The target is a nuclear transport factor 2 family protein from Mucilaginibacter: MAKDFKLPVSIDHLQKFADDTVSIDEFLSVFFGDDQNNANMRQGLASYFYDNGGSPEVREFDIVDAKFDTNDLTGSFKCIFTVYYFFTCSDIKNDKRENITWKFKIDDTNLTIAFVGEEPWVWDGD

The starting design is a 94-residue minibinder: QVEELKRRIAEAEREHEEEIAYVRRMMAEEGAGGSEAFREEMAKYAPGNDEVQRAILTGEMSPEEAAEEAIQVVHVKYEFRIKMLIYKILELLA

The two are predicted to dock like this:
């Protein structure tokens, strides 16, 4: 099932986005520069790996390939990150780089951004 | 396609004026004395802004200040929407 969440966006942030004609990359960088927004995205990314056990954690992520359509206020981007695992009998760190694509929509009436992650990969024994 | 975006801009401009008129009517009809109902209605224009909502609801803002805050939020929201549509038109014409 797709992972999703909504986060508030300030009217001032939207105003600056429109007034300063900054790229969608810069808008997202500022948005996820907020500690709480960053933490929510890190939790959303980690949630793709909960079935692996080991208390998976995402500590940071990079955003690439950002796209935005100003007509309907929708867009997409890809997060690139590493997942860290800790198992009961040993602390194992996995430096494997992962990526998750997200779609988003800005709700300029309710001042929220809805994020929907790609469908989780399901291992079926291939 | 540009013509559809222009239609949406005109619609947004009309909605903008209507919402401003609504807030001003609420101030004229309900704002005197700073009633609780008036303050609750104005606070709806500051979703996610706890400090402003508190100031409106507690009376720290006067009724006039609360209405002006709501009007400012309406201006910014519709200006944002209209600017985004203009940027799309400019993209299509480039």
């Amino acid at each position: 099932m797709a992972k999703d969440f909504k986060l508030p966006v300030s009217i001032d942030h939207l105003q600056k986005f429109a007034d300063d004609t900054v790229s969608i990359d810069e808008f997202l960088s500022v948005f996820f520069g907020d500690d709480q927004n960053n933490a929510n995205m890190r939790q959303g990314l980690a949630s793709y790996f909960y079935d692996n056990g080991g208390s998976p954690e995402v500590r940071e992520f990079d955003i690439v390939d950002a796209k935005f359509d100003t007509n309907d206020l929708t867009g997409s981007f890809k997060c690139i990150f590493t997942v860290y695992y800790f198992f009961t009998c040993s602390d194992i760190k996995n430096d494997k780089r992962e990526n998750i694509t997200w779609k988003f929509k800005i709700d300029d009436t309710n001042l929220t951004i809805a994020f929907v992650g790609e469908e989780p990969w399901v291992w079926d024994g291939d | 396609q540009v013509e559809e975006l222009k239609r949406r801009i005109a619609e947004a401009e009309r909605e903008h004026e209507e919402e401003i008129a609504y807030v001003r009517r609420m101030m004229a009809e309900e704002g005197a004395g700073g009633s609780e109902a008036f303050r609750e209605e104005m606070a709806k224009y500051a979703p996610g802004n706890d400090e402003v909502q508190r100031a409106i609801l507690t009376g720290e803002m006067s009724p006039e200040e609360a209405a002006e805050e709501a009007i400012q939020v309406v201006h910014v929201k519709y200006e944002f929407r209209i600017k985004m549509l203009i940027y799309k038109i400019l993209e299509l014409l480039a």

The site on the target combines helical residues (I11, D12, L14, Q15, F17, A18), strand residues (P8, F68, D69, L73, L111) and loop residues (V9, S10, D20, T70, N71, D108, T109). The starting binder meets it mostly through its fourth helix.

All structures and outcomes here come from computer prediction, and none has been measured. Each step makes a few replacements in the template, meaning the best design so far.

Step 1 introduces K77R, K83N and M84K, and this binder is predicted to fall far short of the starting design. In the template, binder K77 rests against target I11 and T109 and hydrogen bonds to the T109 backbone. K83 forms a salt bridge with target D19, and M84 nestles among target A18, T70 and L73. The variant cannot be placed reliably on the target. A charge in methionine's largely nonpolar niche is a plausible cause, though the three replacements cannot be separated.

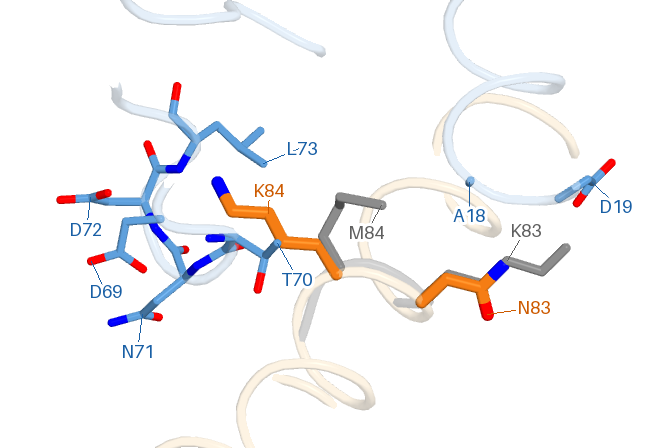
M84K and K83N laid onto the earlier pose near target A18, D19, T70 and L73, with old side chains gray, new ones orange and target residues blue. In every panel, a dashed line is a polar contact in that particular model; a bond that most other predictions lack is treated as absent in the text.

Following V76Q and Y87K in step 2, the modelled complex is more stable. Binder Q76 keeps valine's contact with target I11, and its backbone hydrogen bonds to target Q15. K87 preserves tyrosine's hydrogen bond to the backbone of target A18 and adds a salt bridge with target D20. That charge pairing may outweigh losses elsewhere, including the contact between binder F80 and target L73. Both replacements enter the template.

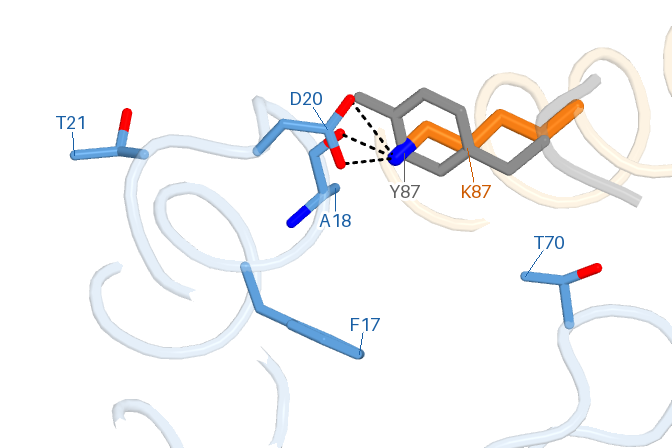
Y87K with target F17, A18, D20 and T70.

What L5Y and E79R do to predicted binding in step 3 is weaken it sharply. Binder L5 has no lasting contact, whereas Y5 leans on target N71 and hydrogen bonds to it. Position 79 stays peripheral, with glutamate grazing target Q15 and arginine grazing Q15 and D19. These contacts do not explain the loss, and neither replacement is kept.

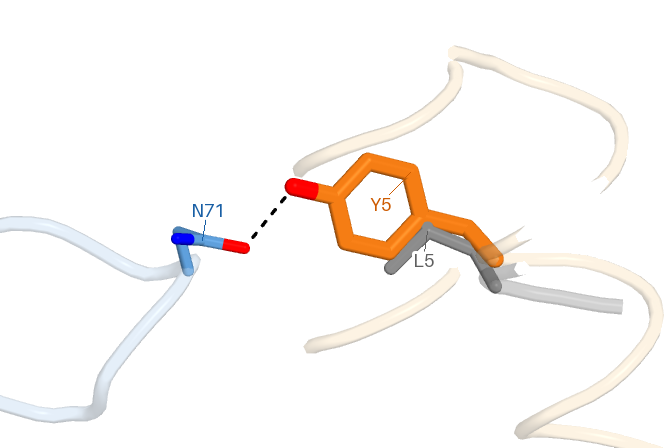
L5Y beside target N71.

In step 4, the binder carrying E15Q, P47A and V52K shows a gain in predicted affinity over the template. Binder positions 15 and 52 make no steady target contact before or after, and A47 sits against target L111 as proline did. Binder F80 also regains its contact with target L73. Removing proline's rigid ring might let the loop settle differently, but the cause is uncertain. All three replacements carry forward.

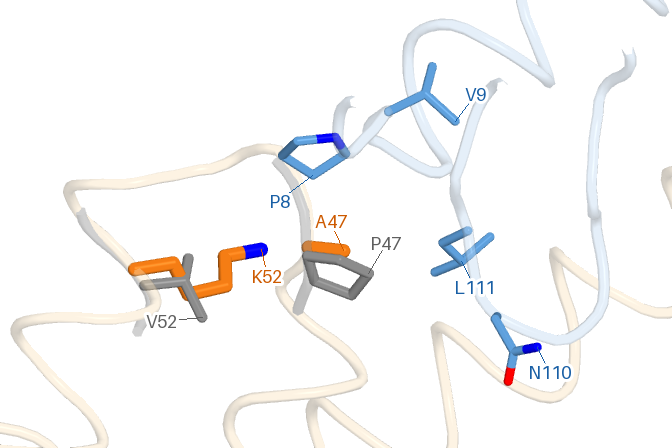
P47A and V52K, with target P8, V9, N110 and L111.

Step 5 gives the binder D50Y and K83R, and it is expected to match the template in binding. Binder D50 only brushes target Q36, and Y50 finds no regular partner. R83 lies against target A18 and D19 but lacks lysine's salt bridge to D19, suggesting that this bridge is dispensable. The template stays as it is.

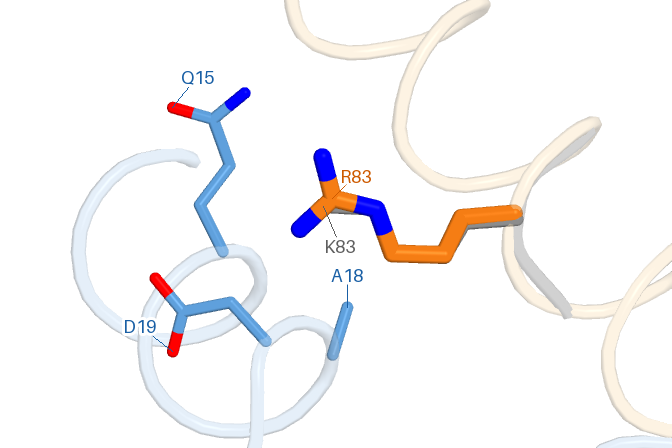
K83R with target Q15, A18 and D19.

Following Q76D and F80K in step 6, the complex is predicted to be far less stable. In the template, binder Q76 touches target I11 and Q15 and hydrogen bonds to D12, while F80 fits among target L14, A18, L73 and D108. No dependable binding arrangement emerges for the variant, which is discarded. Lysine probably suits the ring's mostly greasy surroundings poorly, and aspartate may also repel target D12.

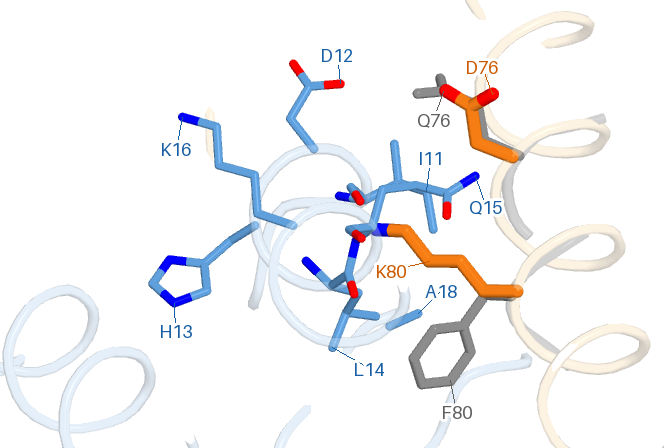
F80K and Q76D laid onto the earlier pose, with target I11, D12, L14, Q15 and A18.

Step 7 tries M27Y and Q76K, which leave computed binding about where it was. Binder position 27 has no steady contact with either side chain. The binder docks differently, however, so K76 meets target T70 and N71, whereas glutamine met I11, D12 and Q15. The tie therefore says little about how lysine would fare in glutamine's old surroundings. The template is unchanged.

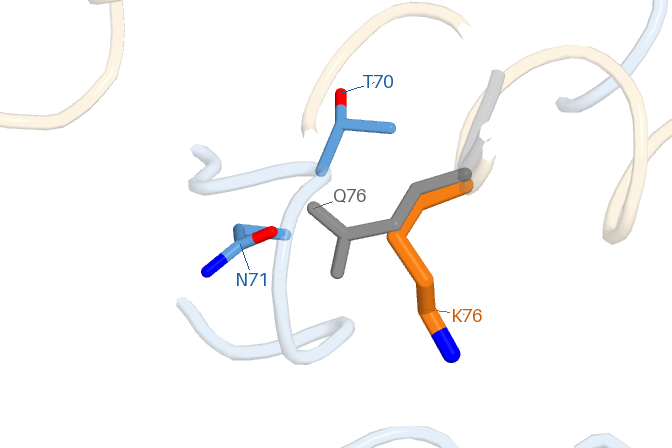
Q76K with target T70 and N71, the old binder laid onto the new pose.

Compared with the template, the binder carrying E79Q and R81K in step 8 shows a large loss of predicted affinity. In the template, binder E79 hydrogen bonds to target Q15, while R81 forms a salt bridge with target D108 and a hydrogen bond with T109. Neither new residue holds a target contact. Lysine keeps the charge, but perhaps cannot stand in for arginine's broad guanidinium group, which can engage two partners at once. Both replacements are dropped.

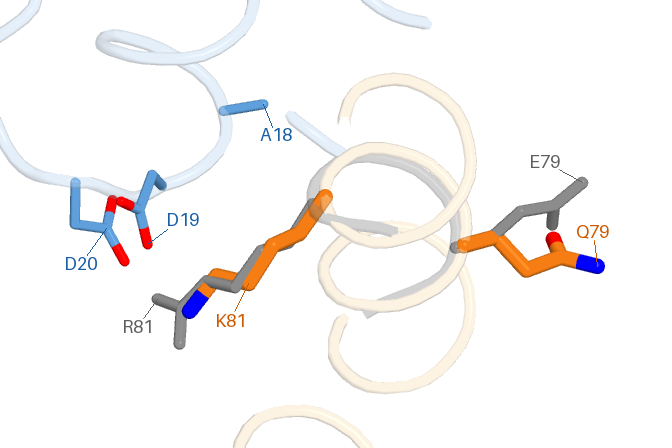
R81K and E79Q with target A18, D19 and D20, the old binder laid onto the new pose.

Step 9 brings K88R and E91K, giving a binder predicted to hold the target about as well as the template does. Binder K88 simply rests on target N71. R88 also reaches target T70 and hydrogen bonds to both the side chain and backbone of N71, while position 91 loses its faint touch on T70. Extra hydrogen bonds may earn little where water competes for them. Neither replacement is adopted.

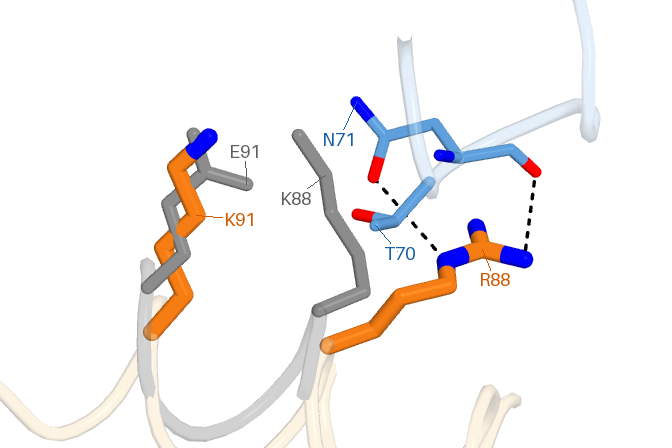
K88R and E91K with target T70 and N71.

After G48S, Q76R and R81L in step 10, the modelled complex is much less stable. The binder sits in a different pose. Its residue 48 moves from the edge of target P8, V9 and S10 to hydrogen bond with the F68 backbone, and residue 76 moves from around target I11 to T70 and N71. L81 lands on target A18 and D19. Leucine cannot reproduce arginine's polar bonds to target D108 and T109, which may contribute to the loss. The template stands.

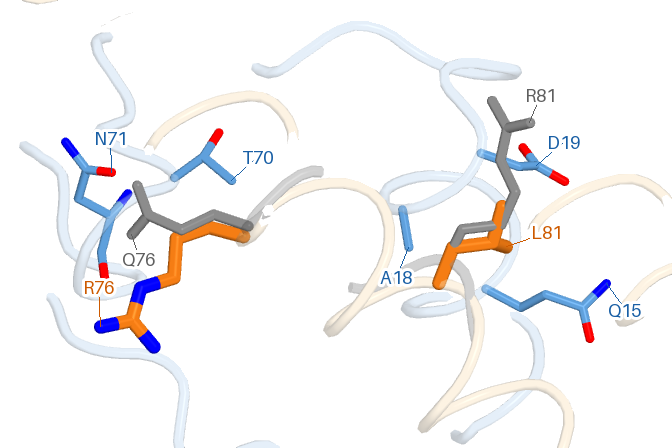
Q76R and R81L with target A18, D19, T70 and N71, the old binder laid onto the new pose.

What I82T and K83V do to predicted binding in step 11 is strengthen it. Binder position 82 has no steady target contact either way. V83 gives up the salt bridge to target D19 but stays against A18, a natural partner for a compact nonpolar side chain. Elsewhere, binder R8 gains hydrogen bonds to target N71, and M84 reaches target F68. The pair may help the helix seat more snugly, and both join the template.

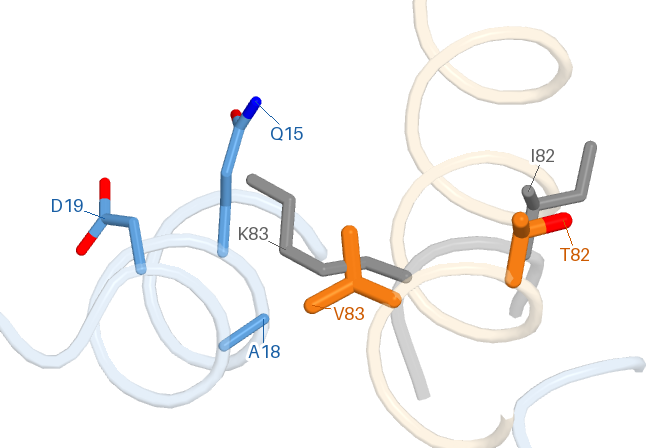
K83V and I82T with target Q15, A18 and D19.

In step 12, the binder carrying E17R, M84I and K87Y shows a steep drop in predicted affinity. Binder position 17 makes no steady contact in either form. M84 touches target F17, A18, F68, T70 and L73, whereas I84 only skims T70, perhaps because branched isoleucine lacks methionine's flexible reach. Returning to tyrosine at 87 loses the salt bridge to target D20 and the hydrogen bond to A18. Binder R8 and V83 lose contacts too, and the variant is set aside.

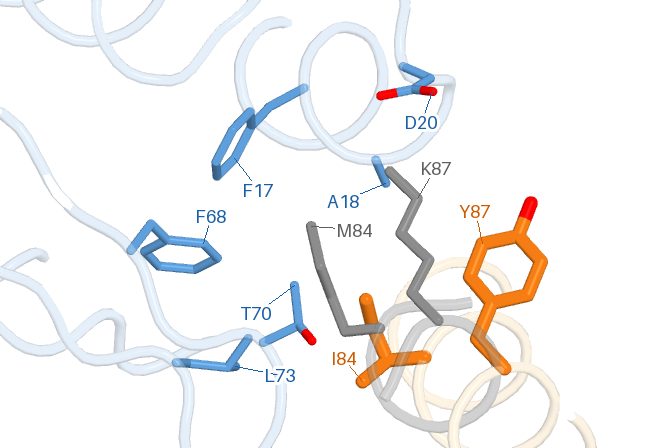
M84I and K87Y with target F17, A18, D20, F68, T70 and L73.

Step 13 makes V73L, F80Y and K88Y, and this binder is expected to bind less well than the template. Leucine at binder position 73 has a looser contact with target I11 than valine does, while Y88 still lies on target N71. Y80 picks up target I11 and Q15 but loses target L73, and binder M84 loses target F17 and T70. The added hydroxyl at 80 may shift the ring and disturb nearby packing, although the other replacements could contribute. None is kept.

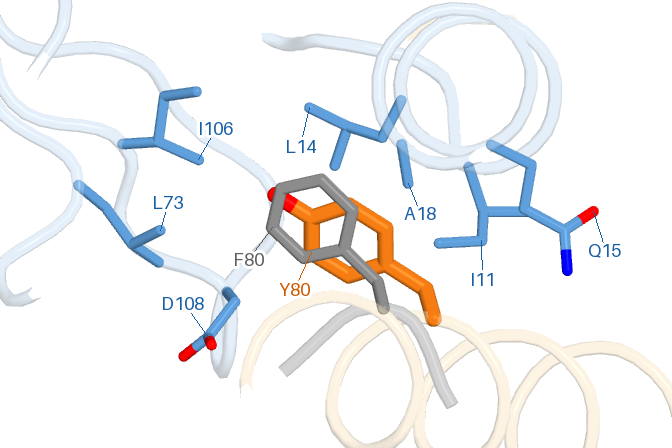
F80Y with target I11, L14, Q15, A18, L73 and D108.

Following A47E and K87L in step 14, the computed complex is less stable. Binder E47 retains alanine's contact with target L111 and adds P8. L87 merely brushes target T70, and its nonpolar side chain cannot make lysine's bonds to D20 and the A18 backbone. Binder M84 also loses target F17 and F68. The missing polar bonds seem the likelier explanation, and the template is retained.

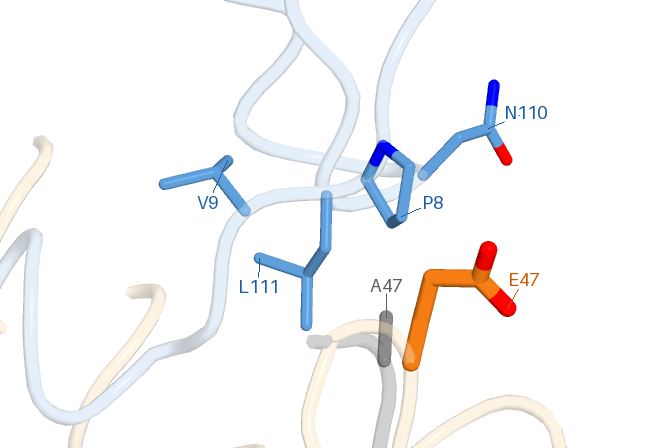
A47E with target P8, V9, N110 and L111.

In step 15, the predicted effect of G48N and V73S is to weaken binding greatly. Where glycine grazes target P8, V9 and S10, binder N48 hydrogen bonds to the backbone of target N110 and L111. Meanwhile, the small, polar S73 loses valine's contact with target I11. Binder A47 leaves target L111, and K77 loses both its packing on target I11 and its bond to the T109 backbone. The new hydrogen bonds apparently cannot repay these losses, so the template stays.

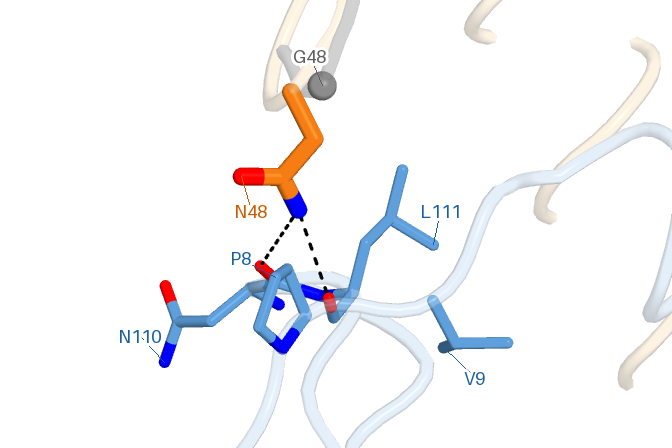
G48N with target P8, V9, N110 and L111, the old binder laid onto the new pose.

Against the template, the binder carrying A47I, G48I and E79L in step 16 shows a large loss of modelled affinity. Binder I48 presses on target P8 and S10, and L79 on target Q15, where their predecessors made only glancing contact. But I47 loses target L111, and binder Q76, K77 and M84 each give up an interaction. A bulkier loop may be nudging the fourth helix out of place. These replacements are not kept.

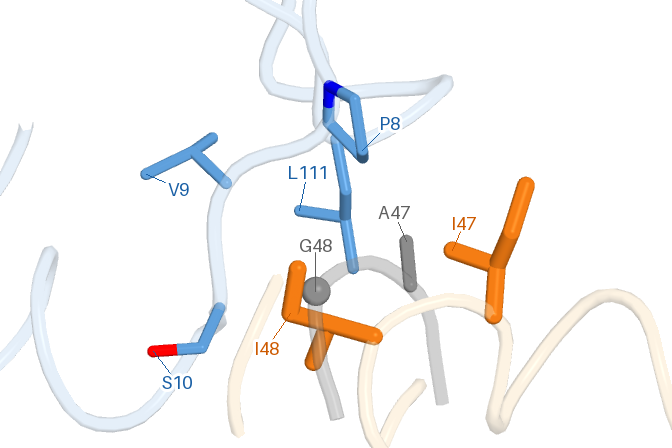
G48I and A47I with target P8, V9, S10 and L111.

The best design overall comes from step 11. It carries E15Q, P47A, V52K, V76Q, I82T, K83V and Y87K, and is predicted to bind far better than the starting design, with a confidently modelled interface.

Its sequence is: QVEELKRRIAEAERQHEEEIAYVRRMMAEEGAGGSEAFREEMAKYAAGNDEKQRAILTGEMSPEEAAEEAIQVVHQKYEFRTVMLIKKILELLA

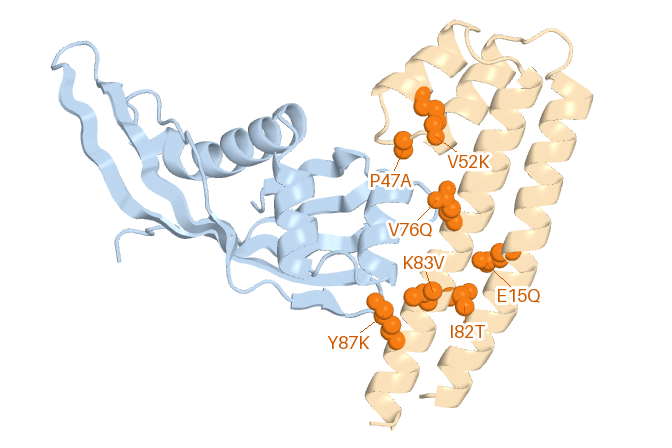
The whole final complex, with the target pale blue, the binder pale orange and side chains that differ from the start as orange spheres.

For this target, the predictions favor a helix with a nonpolar center and polar anchors around it. Because replacements always came in groups, each position's preference is an inference. At the center, binder F80 and M84 cover target L14, F17, A18, F68 and L73, pairing an aromatic ring with a long, flexible side chain. Compact nonpolar residues suit the margins, with binder V73 on target I11, V83 on target A18 and A47 on target L111.

Among the anchors, the predictions favor arginine at binder position 81 for target D108 and T109, lysine at 87 for target D20 and the A18 backbone, and glutamine at 76 for target D12 and Q15. Binder K77 links target I11 to the T109 backbone, while R8 and K88 meet target N71. A salt bridge to target D19 appears optional.

The changes to avoid, by these predictions, are added charge or polarity at binder positions 80 and 84, branching at 84, and giving up R81 or K87. Glycine is also best left at 48, since every variant with a side chain there is predicted to bind far worse, even when it makes new contacts.